# Side-chain edits in a minibinder against a SnoaL-like protein

The target was a SnoaL-like domain-containing protein from Actinomycetota.

Target sequence: MTSPTSATELHTTVETYWSSAESRDWTGFAATLAEDVVYDLPQTRERIRGKEAYVRFNKEYPGDWHLRIQRIVADSDQAVTWIHFTVGLEEMYAVTFFTADEEGRITAITDFWPEAYEPPAGREHLVERY

Starting binder sequence: MMSFRQYFRRIQRLMRRYLEKNGGDNSPELRELLRLFEQFVDYARKHGLPIDEEEVRRLLEEFR

Predicted structure:
């Protein structure tokens, strides 16, 4: 019932999605998306519907930002990525969930941008910093 | 991409912290941070996103 080729295809599609954004290749970025893609930001309860609107959101995002893929985990129709993202003096991570259709195009994206914070006092003997 | 509101708040915190530590201006680091802040303000105005215009004005005046 599983298709290893489909999982490999989605892994490649998601890799192309992120690498296209990093290189500002908005044509390549758009090619990974379904026309009716939906993008959700649950932390703010914001949603973007449609490929054109979503491409514009990313293209117009301000700052000299850069990203690096830390990890991709993909199945035939779902994937999750972990990226490192920088802009100016800010350094952050995102965890992003993807759903793809049978043609391998991304139809849904759910995006999380956790805030960095200083560790609480009292556990220095249990952890190391990196 | 992170929410513009969430990111804007982070940039504001960085500007305040930098001003408090250095008391001023003219470092390339501070000028870059100011440029990024202004880009976000411009974006927010263009797209009708809520910003505290009085707080923006106060922060920008501290670079003068």
């Amino acid at each position: 019932m599983t298709s290893p080729t489909s999982a490999t295809e989605l892994h490649t599609t998601v890799e192309t999605y992120w690498s296209s954004a990093e290189s500002r290749d908005w044509t390549g970025f758009a090619a990974t998306l379904a026309e009716d893609v939906v993008y959700d930001l649950p932390q703010t309860r914001e949603r973007i519907r449609g490929k054109e609107a979503y491409v514009r959101f990313n293209k117009e995002y301000p700052g000299d930002w850069h990203l690096r893929i830390q990890r991709i985990v993909a199945d035939s129709d779902q994937a999750v990525t972990w990226i490192h993202f920088t802009v100016g003096l800010e350094e952050m991570y995102a965890v992003t969930f993807f759903t793809a259709d049978e043609e391998g195009r991304i139809t849904a994206i759910t995006d999380f941008w956790p805030e960095a914070y200083e560790p609480p006092a009292g556990r220095e003997h249990l952890v190391e910093r990196y | 991409m992170m929410s513009f509101r969430q990111y804007f708040r982070r940039i504001q915190r960085l500007m305040r912290r930098y001003l408090e530590k250095n008391g001023g201006d003219n470092s390339p680091e501070l000028r870059e941070l100011l440029r990024l802040f202004e880009q976000f303000v411009d974006y927010a105005r263009k797209h009708g996103l809520p910003i505290d215009e009085e707080e923006v004005r106060r922060l920008l005046e501290e670079f003068r």

All structures and binding effects reported here were predicted by computation, not measured in the laboratory.

## The binder's N-terminus and first helix

The first variant, Y7V with R10E, was predicted to bind worse than the starting design, which remained the incumbent. Binder Tyr7 had packed against target Tyr61, Val87, Glu90 and Met92, while binder Arg10 had formed salt bridges with target Glu90 and Glu115. The variant could not be placed reliably. Putting an acid beside these glutamates plausibly caused repulsion, although the smaller valine may also have contributed.

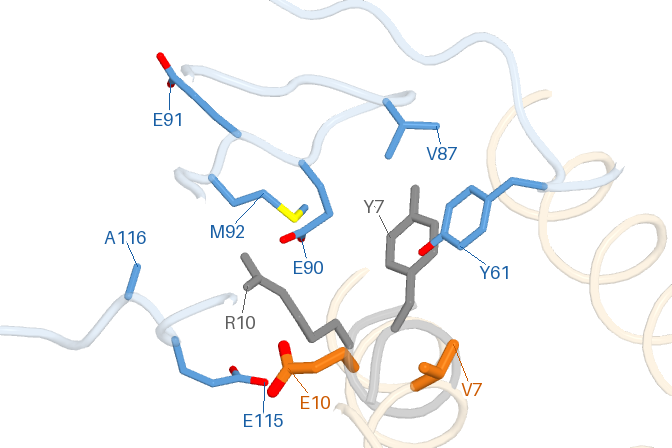
Y7V and R10E laid onto the earlier pose near target Tyr61, Glu90, Met92 and Glu115, with old side chains gray, new ones orange and target residues blue. Each close-up shows one of several predicted models, with close polar atoms joined by dashes; the discussion ignores those that don't recur across predictions.

In this model, M2P left the binder worse at binding the target. Binder Met2 had packed against target Met92 and Trp113, with a backbone hydrogen bond to target Tyr61. The proline variant had no dependable pose, so the cause was unclear.

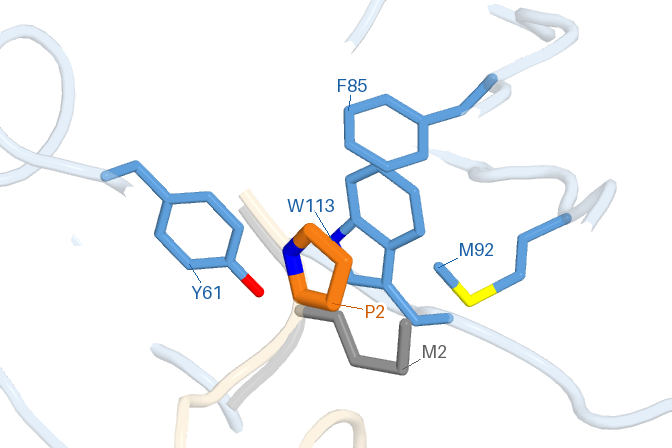
M2P beside target Tyr61, Phe85, Met92 and Trp113.

In the M1P variant, predicted recognition of the target was poorer than in the incumbent. Binder Met1 had lain among target Phe57, Tyr61, Trp65 and Phe85, its backbone hydrogen-bonded to target Tyr39 and Asp111. The variant's placement was uncertain, but proline probably lacked the reach to fill this aromatic pocket.

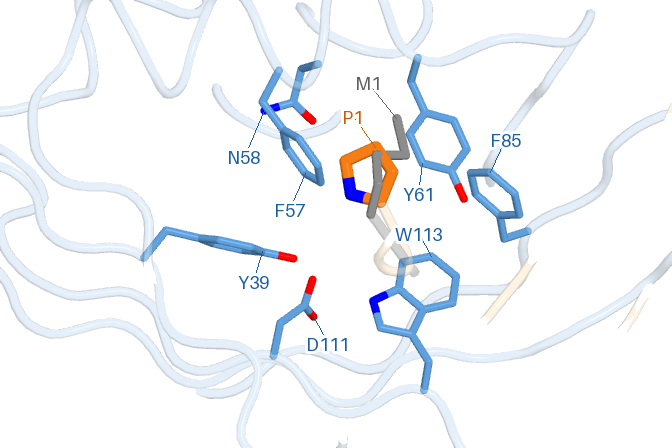
M1P among target Tyr39, Phe57, Tyr61, Phe85 and Asp111.

The predicted effect of M2P with Y7I was much stronger binding, and this variant became the incumbent. Binder Pro2 kept the contacts of methionine and added packing against target Tyr61 and Phe85. Binder Ile7 touched target Val87 and Glu90, giving up Tyr61 and Met92. Binder Met1 gained a backbone hydrogen bond to target Trp113, and binder Gln6 packed against target Met92 and Glu115, although binder Arg13 lost its salt bridge. Since M2P alone had fared worse, the smaller residue at position 7 may have let the proline settle in. Y7I was never tested alone.

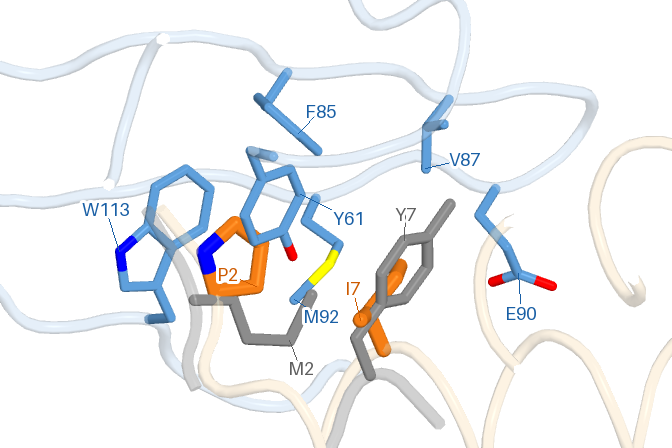
M2P and Y7I with target Tyr61, Phe85, Val87, Glu90, Met92 and Trp113.

When R9N was introduced, binding was predicted to improve, and the edit was carried forward. Neither arginine nor asparagine at this binder position touched the target consistently, and binder Arg10 lost its packing against target Glu90. The contacts did not explain the gain.

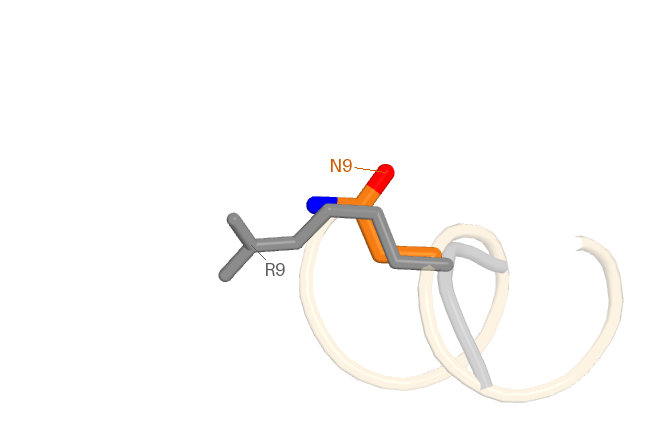
R9N, with no target residue near enough to be drawn.

## The N-terminal loop and the helical faces

For P2S, I7K and E32K together, predicted affinity fell far below the incumbent's, and no reliable pose emerged. Serine removed the ring that binder Pro2 had set against the target's aromatic residues, and lysine put a charge where binder Ile7 had met target Val87. Either could have been costly. Binder Glu32 had only grazed target Gly88.

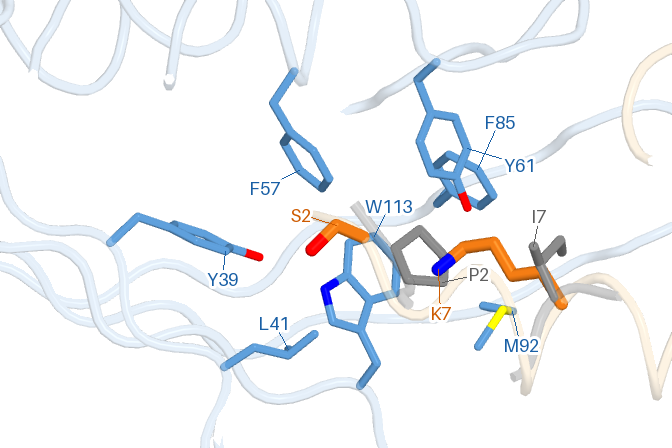
P2S and I7K laid onto the earlier pose near target Tyr61, Phe85, Met92 and Trp113.

Compared with the incumbent, the variant carrying S3N, L14Y and E29N was computed to bind worse. Binder Asn3 packed against target Thr44, which serine had merely brushed. Binder Tyr14 lay against target Leu89 as leucine had, and binder position 29 lost its faint contact with that residue. These small shifts offered no clear explanation.

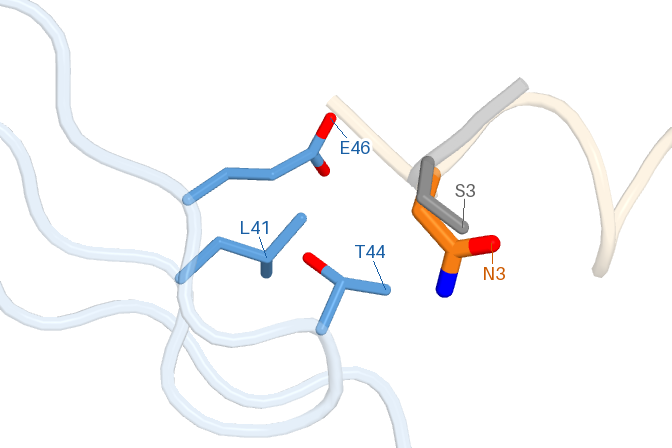
S3N beside target Leu41, Thr44 and Glu46.

P2R, R10Q and F40L together appeared, in the model, to make the binder far worse, with no trustworthy pose. Arginine brought charge into the hydrophobic site of binder Pro2. Glutamine could not reproduce the salt bridges from binder Arg10 to target Glu90 and Glu115, and leucine replaced the ring of binder Phe40 that had rested on target Tyr61 and Pro62. The loss could not be assigned to any one edit.

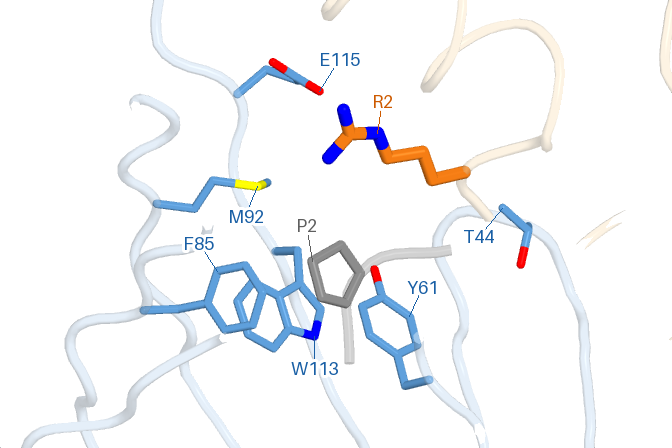
P2R laid onto the earlier pose near target Tyr61, Phe85, Met92 and Trp113.

With M1P, now on the Pro2 background, modelled recognition was poorer than in the incumbent. Binder Pro1 still touched target Phe57 and Tyr61 and hydrogen-bonded to Trp113 through its backbone, but it lost target Trp65, Phe85 and the hydrogen bond to Asp111. Binder Tyr18 gained packing against target Leu89. Both M1P variants thus suggested that the pocket needed methionine's length.

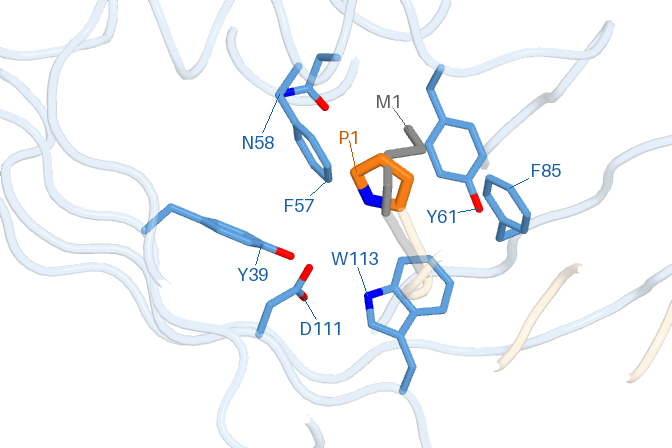
M1P with target Phe57, Tyr61, Phe85, Asp111 and Trp113.

The computed effect of P2Y with Y43M was much weaker binding. Binder Pro2 had nestled among target Tyr61, Phe85, Met92 and Trp113, and binder Tyr43 had rested on target Pro62. The variant's pose was unresolved. Tyrosine may have been too bulky for position 2, or methionine a poorer partner for the target's proline ring.

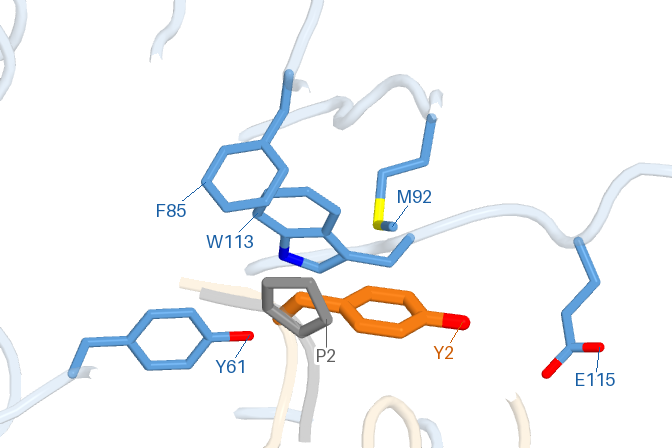
P2Y beside target Tyr61, Phe85, Met92 and Trp113.

Introducing L14V, L36A and Y43K was predicted to weaken binding greatly, and no credible pose was found. Binder Leu14, Leu36 and Tyr43 had packed against target Leu89, Val87 and Pro62, respectively. Each replacement offered less hydrophobic surface, so the loss may have been cumulative.

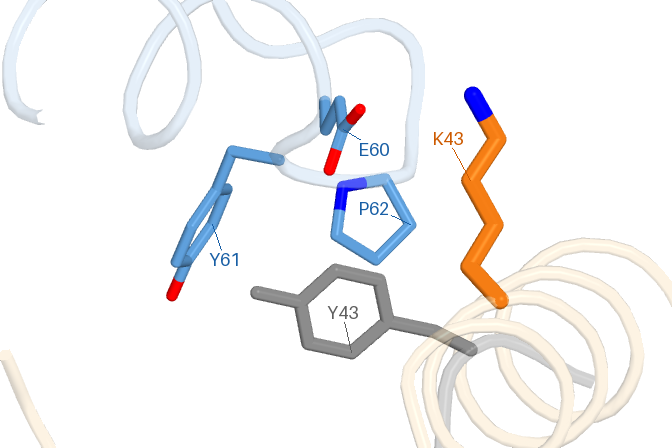
Y43K laid onto the earlier pose beside target Glu60, Tyr61 and Pro62.

## Around target Leu89 and Pro62

L14R improved predicted affinity over the incumbent and was retained. Binder Arg14 kept leucine's packing against target Leu89, and added a hydrogen bond to that residue's backbone and a salt bridge to target Glu90. Binder Arg10 regained packing against target Glu90, and binder Glu29 against target Leu89. Arginine's aliphatic stem and charged tip apparently suited a surface where a hydrophobic residue adjoined an acidic one.

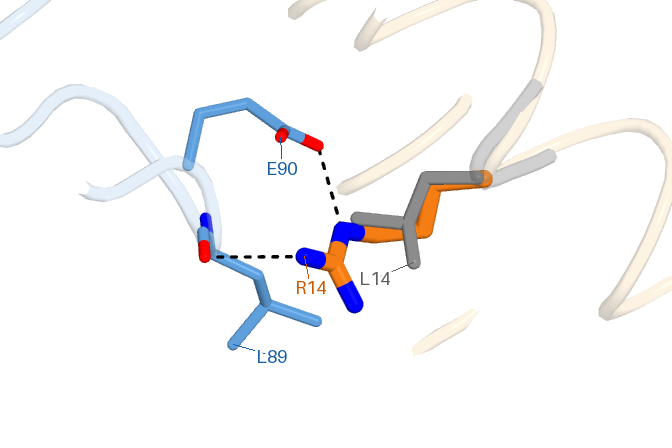
L14R beside target Leu89 and Glu90.

Against the new incumbent, the combination of P2Y, Q39Y and F40V was computed to bind far worse, and it could not be positioned with confidence. The edits removed the close packing of binder Pro2, enlarged binder Gln39 at the fringe of target Pro62 and Gly63, and shrank binder Phe40. Both P2Y variants had now fared poorly, though neither isolated that edit.

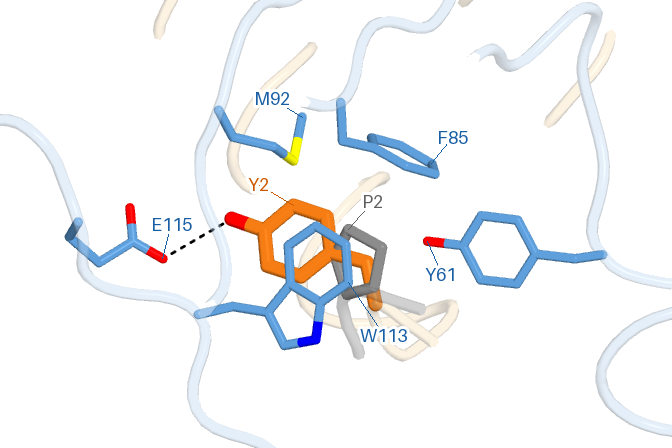
P2Y with target Tyr61, Phe85, Met92, Trp113 and Glu115.

In this model, S3G, K21E and L36A left the binder better at binding the target, and all were carried forward. Binder Gly3, like serine, scarcely met the target, and position 21 had no lasting contact before or after. Binder Ala36 gave up leucine's packing against target Val87, and binder Arg14 lost its hydrogen bond to the backbone of target Leu89. However, binder Glu32 now packed against target Gly88 and Leu89, and binder Leu33 against Leu89. Alanine may have let the second helix approach this loop, but the edits were not separated. L36A had also appeared in a much poorer variant, so its effect seemed to depend on the accompanying residues.

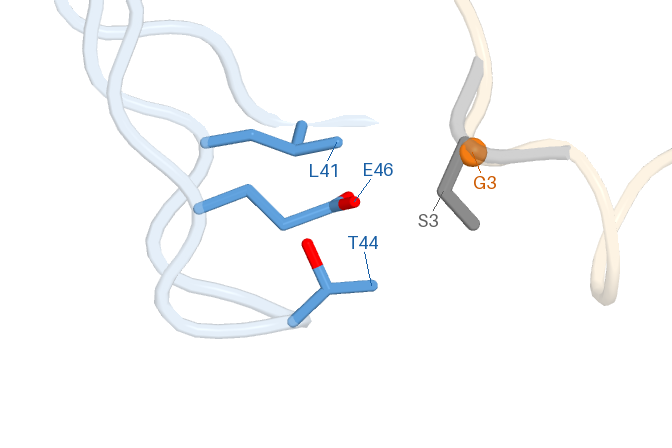
S3G near target Leu41, Thr44 and Glu46.

In the E32Q variant, predicted recognition was about equal to that of the incumbent, which stayed in place. Binder Gln32 packed against target Gly88 and Leu89 as glutamate had, and added a hydrogen bond to the Gly88 backbone. Shape evidently mattered more than charge here.

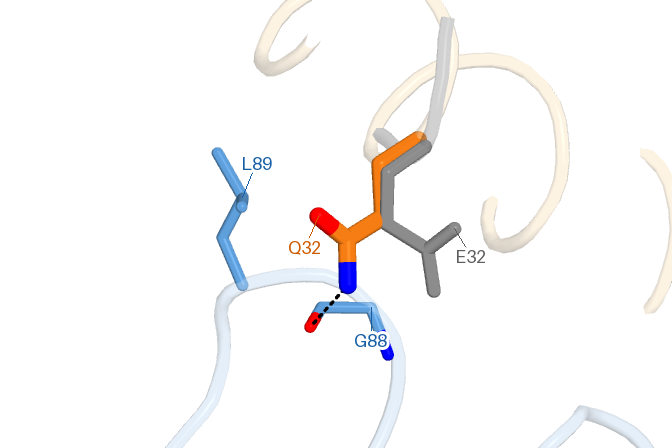
E32Q beside target Gly88 and Leu89.

The predicted effect of F40L alone was much weaker binding. Binder Phe40 had spanned target Tyr61, Pro62 and Val87, whereas leucine reached only Pro62. New packing of binder Gln6 on target Glu115 and binder Ile11 on target Glu90 did not compensate. The broad aromatic ring seemed necessary to bridge this surface, consistent with the earlier variants that had replaced it.

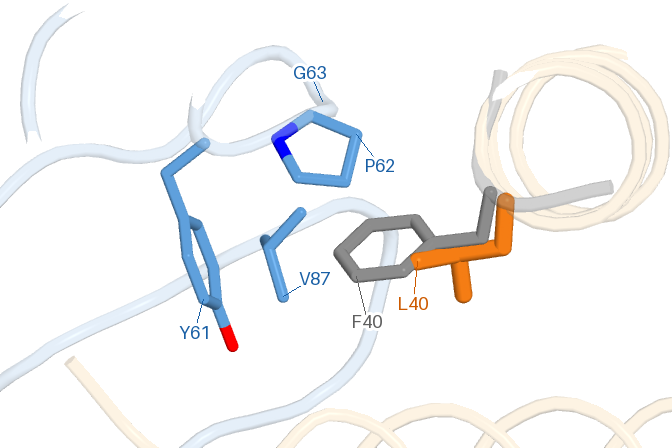
F40L with target Tyr61, Pro62, Gly63 and Val87.

## The assembled interface

The best design carried M2P, S3G, Y7I, R9N, L14R, K21E and L36A. It had a confidently modelled interface and was predicted to bind far better than the starting design.

Final binder sequence: MPGFRQIFNRIQRRMRRYLEENGGDNSPELRELLRAFEQFVDYARKHGLPIDEEEVRRLLEEFR

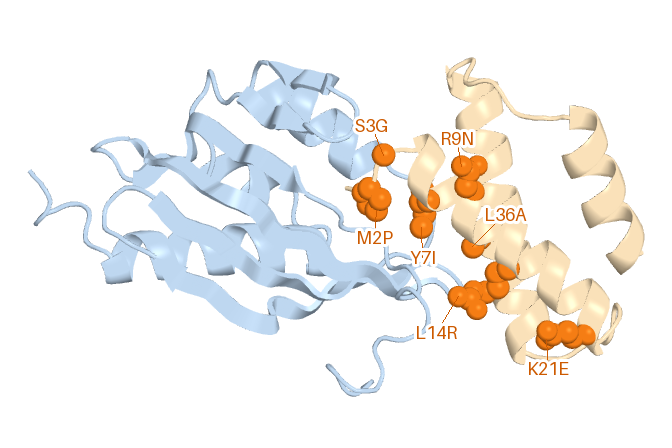
The final complex, with the target pale blue, the binder pale orange and side chains that differ from the start shown as orange spheres.

The predictions favored a hydrophobic N-terminal anchor. Binder Met1 reached into the target's aromatic pocket, with backbone hydrogen bonds to target Asp111 and Trp113. Compact Pro2 lay beside it, but was favored only alongside Ile7. Along the binder's first helix, Gln6 hydrogen-bonded to target Trp113 and Glu115, while long, positive side chains at positions 10 and 14 matched the acidic patch of target Glu90 and Glu115. On the second helix, aromatic Phe40 covered target Tyr61, Pro62 and Val87, with binder Tyr43 also resting on Pro62. Binder residues 32 and 33 lay against the target loop bearing Leu89, and position 32 accepted glutamate or glutamine.

The edits most clearly disfavored were proline at binder position 1 and leucine at position 40. The predictions also argued against replacing Pro2 with polar or bulky residues, removing the positive charge at position 10 or losing Tyr43, although these changes were tested only in combination with others.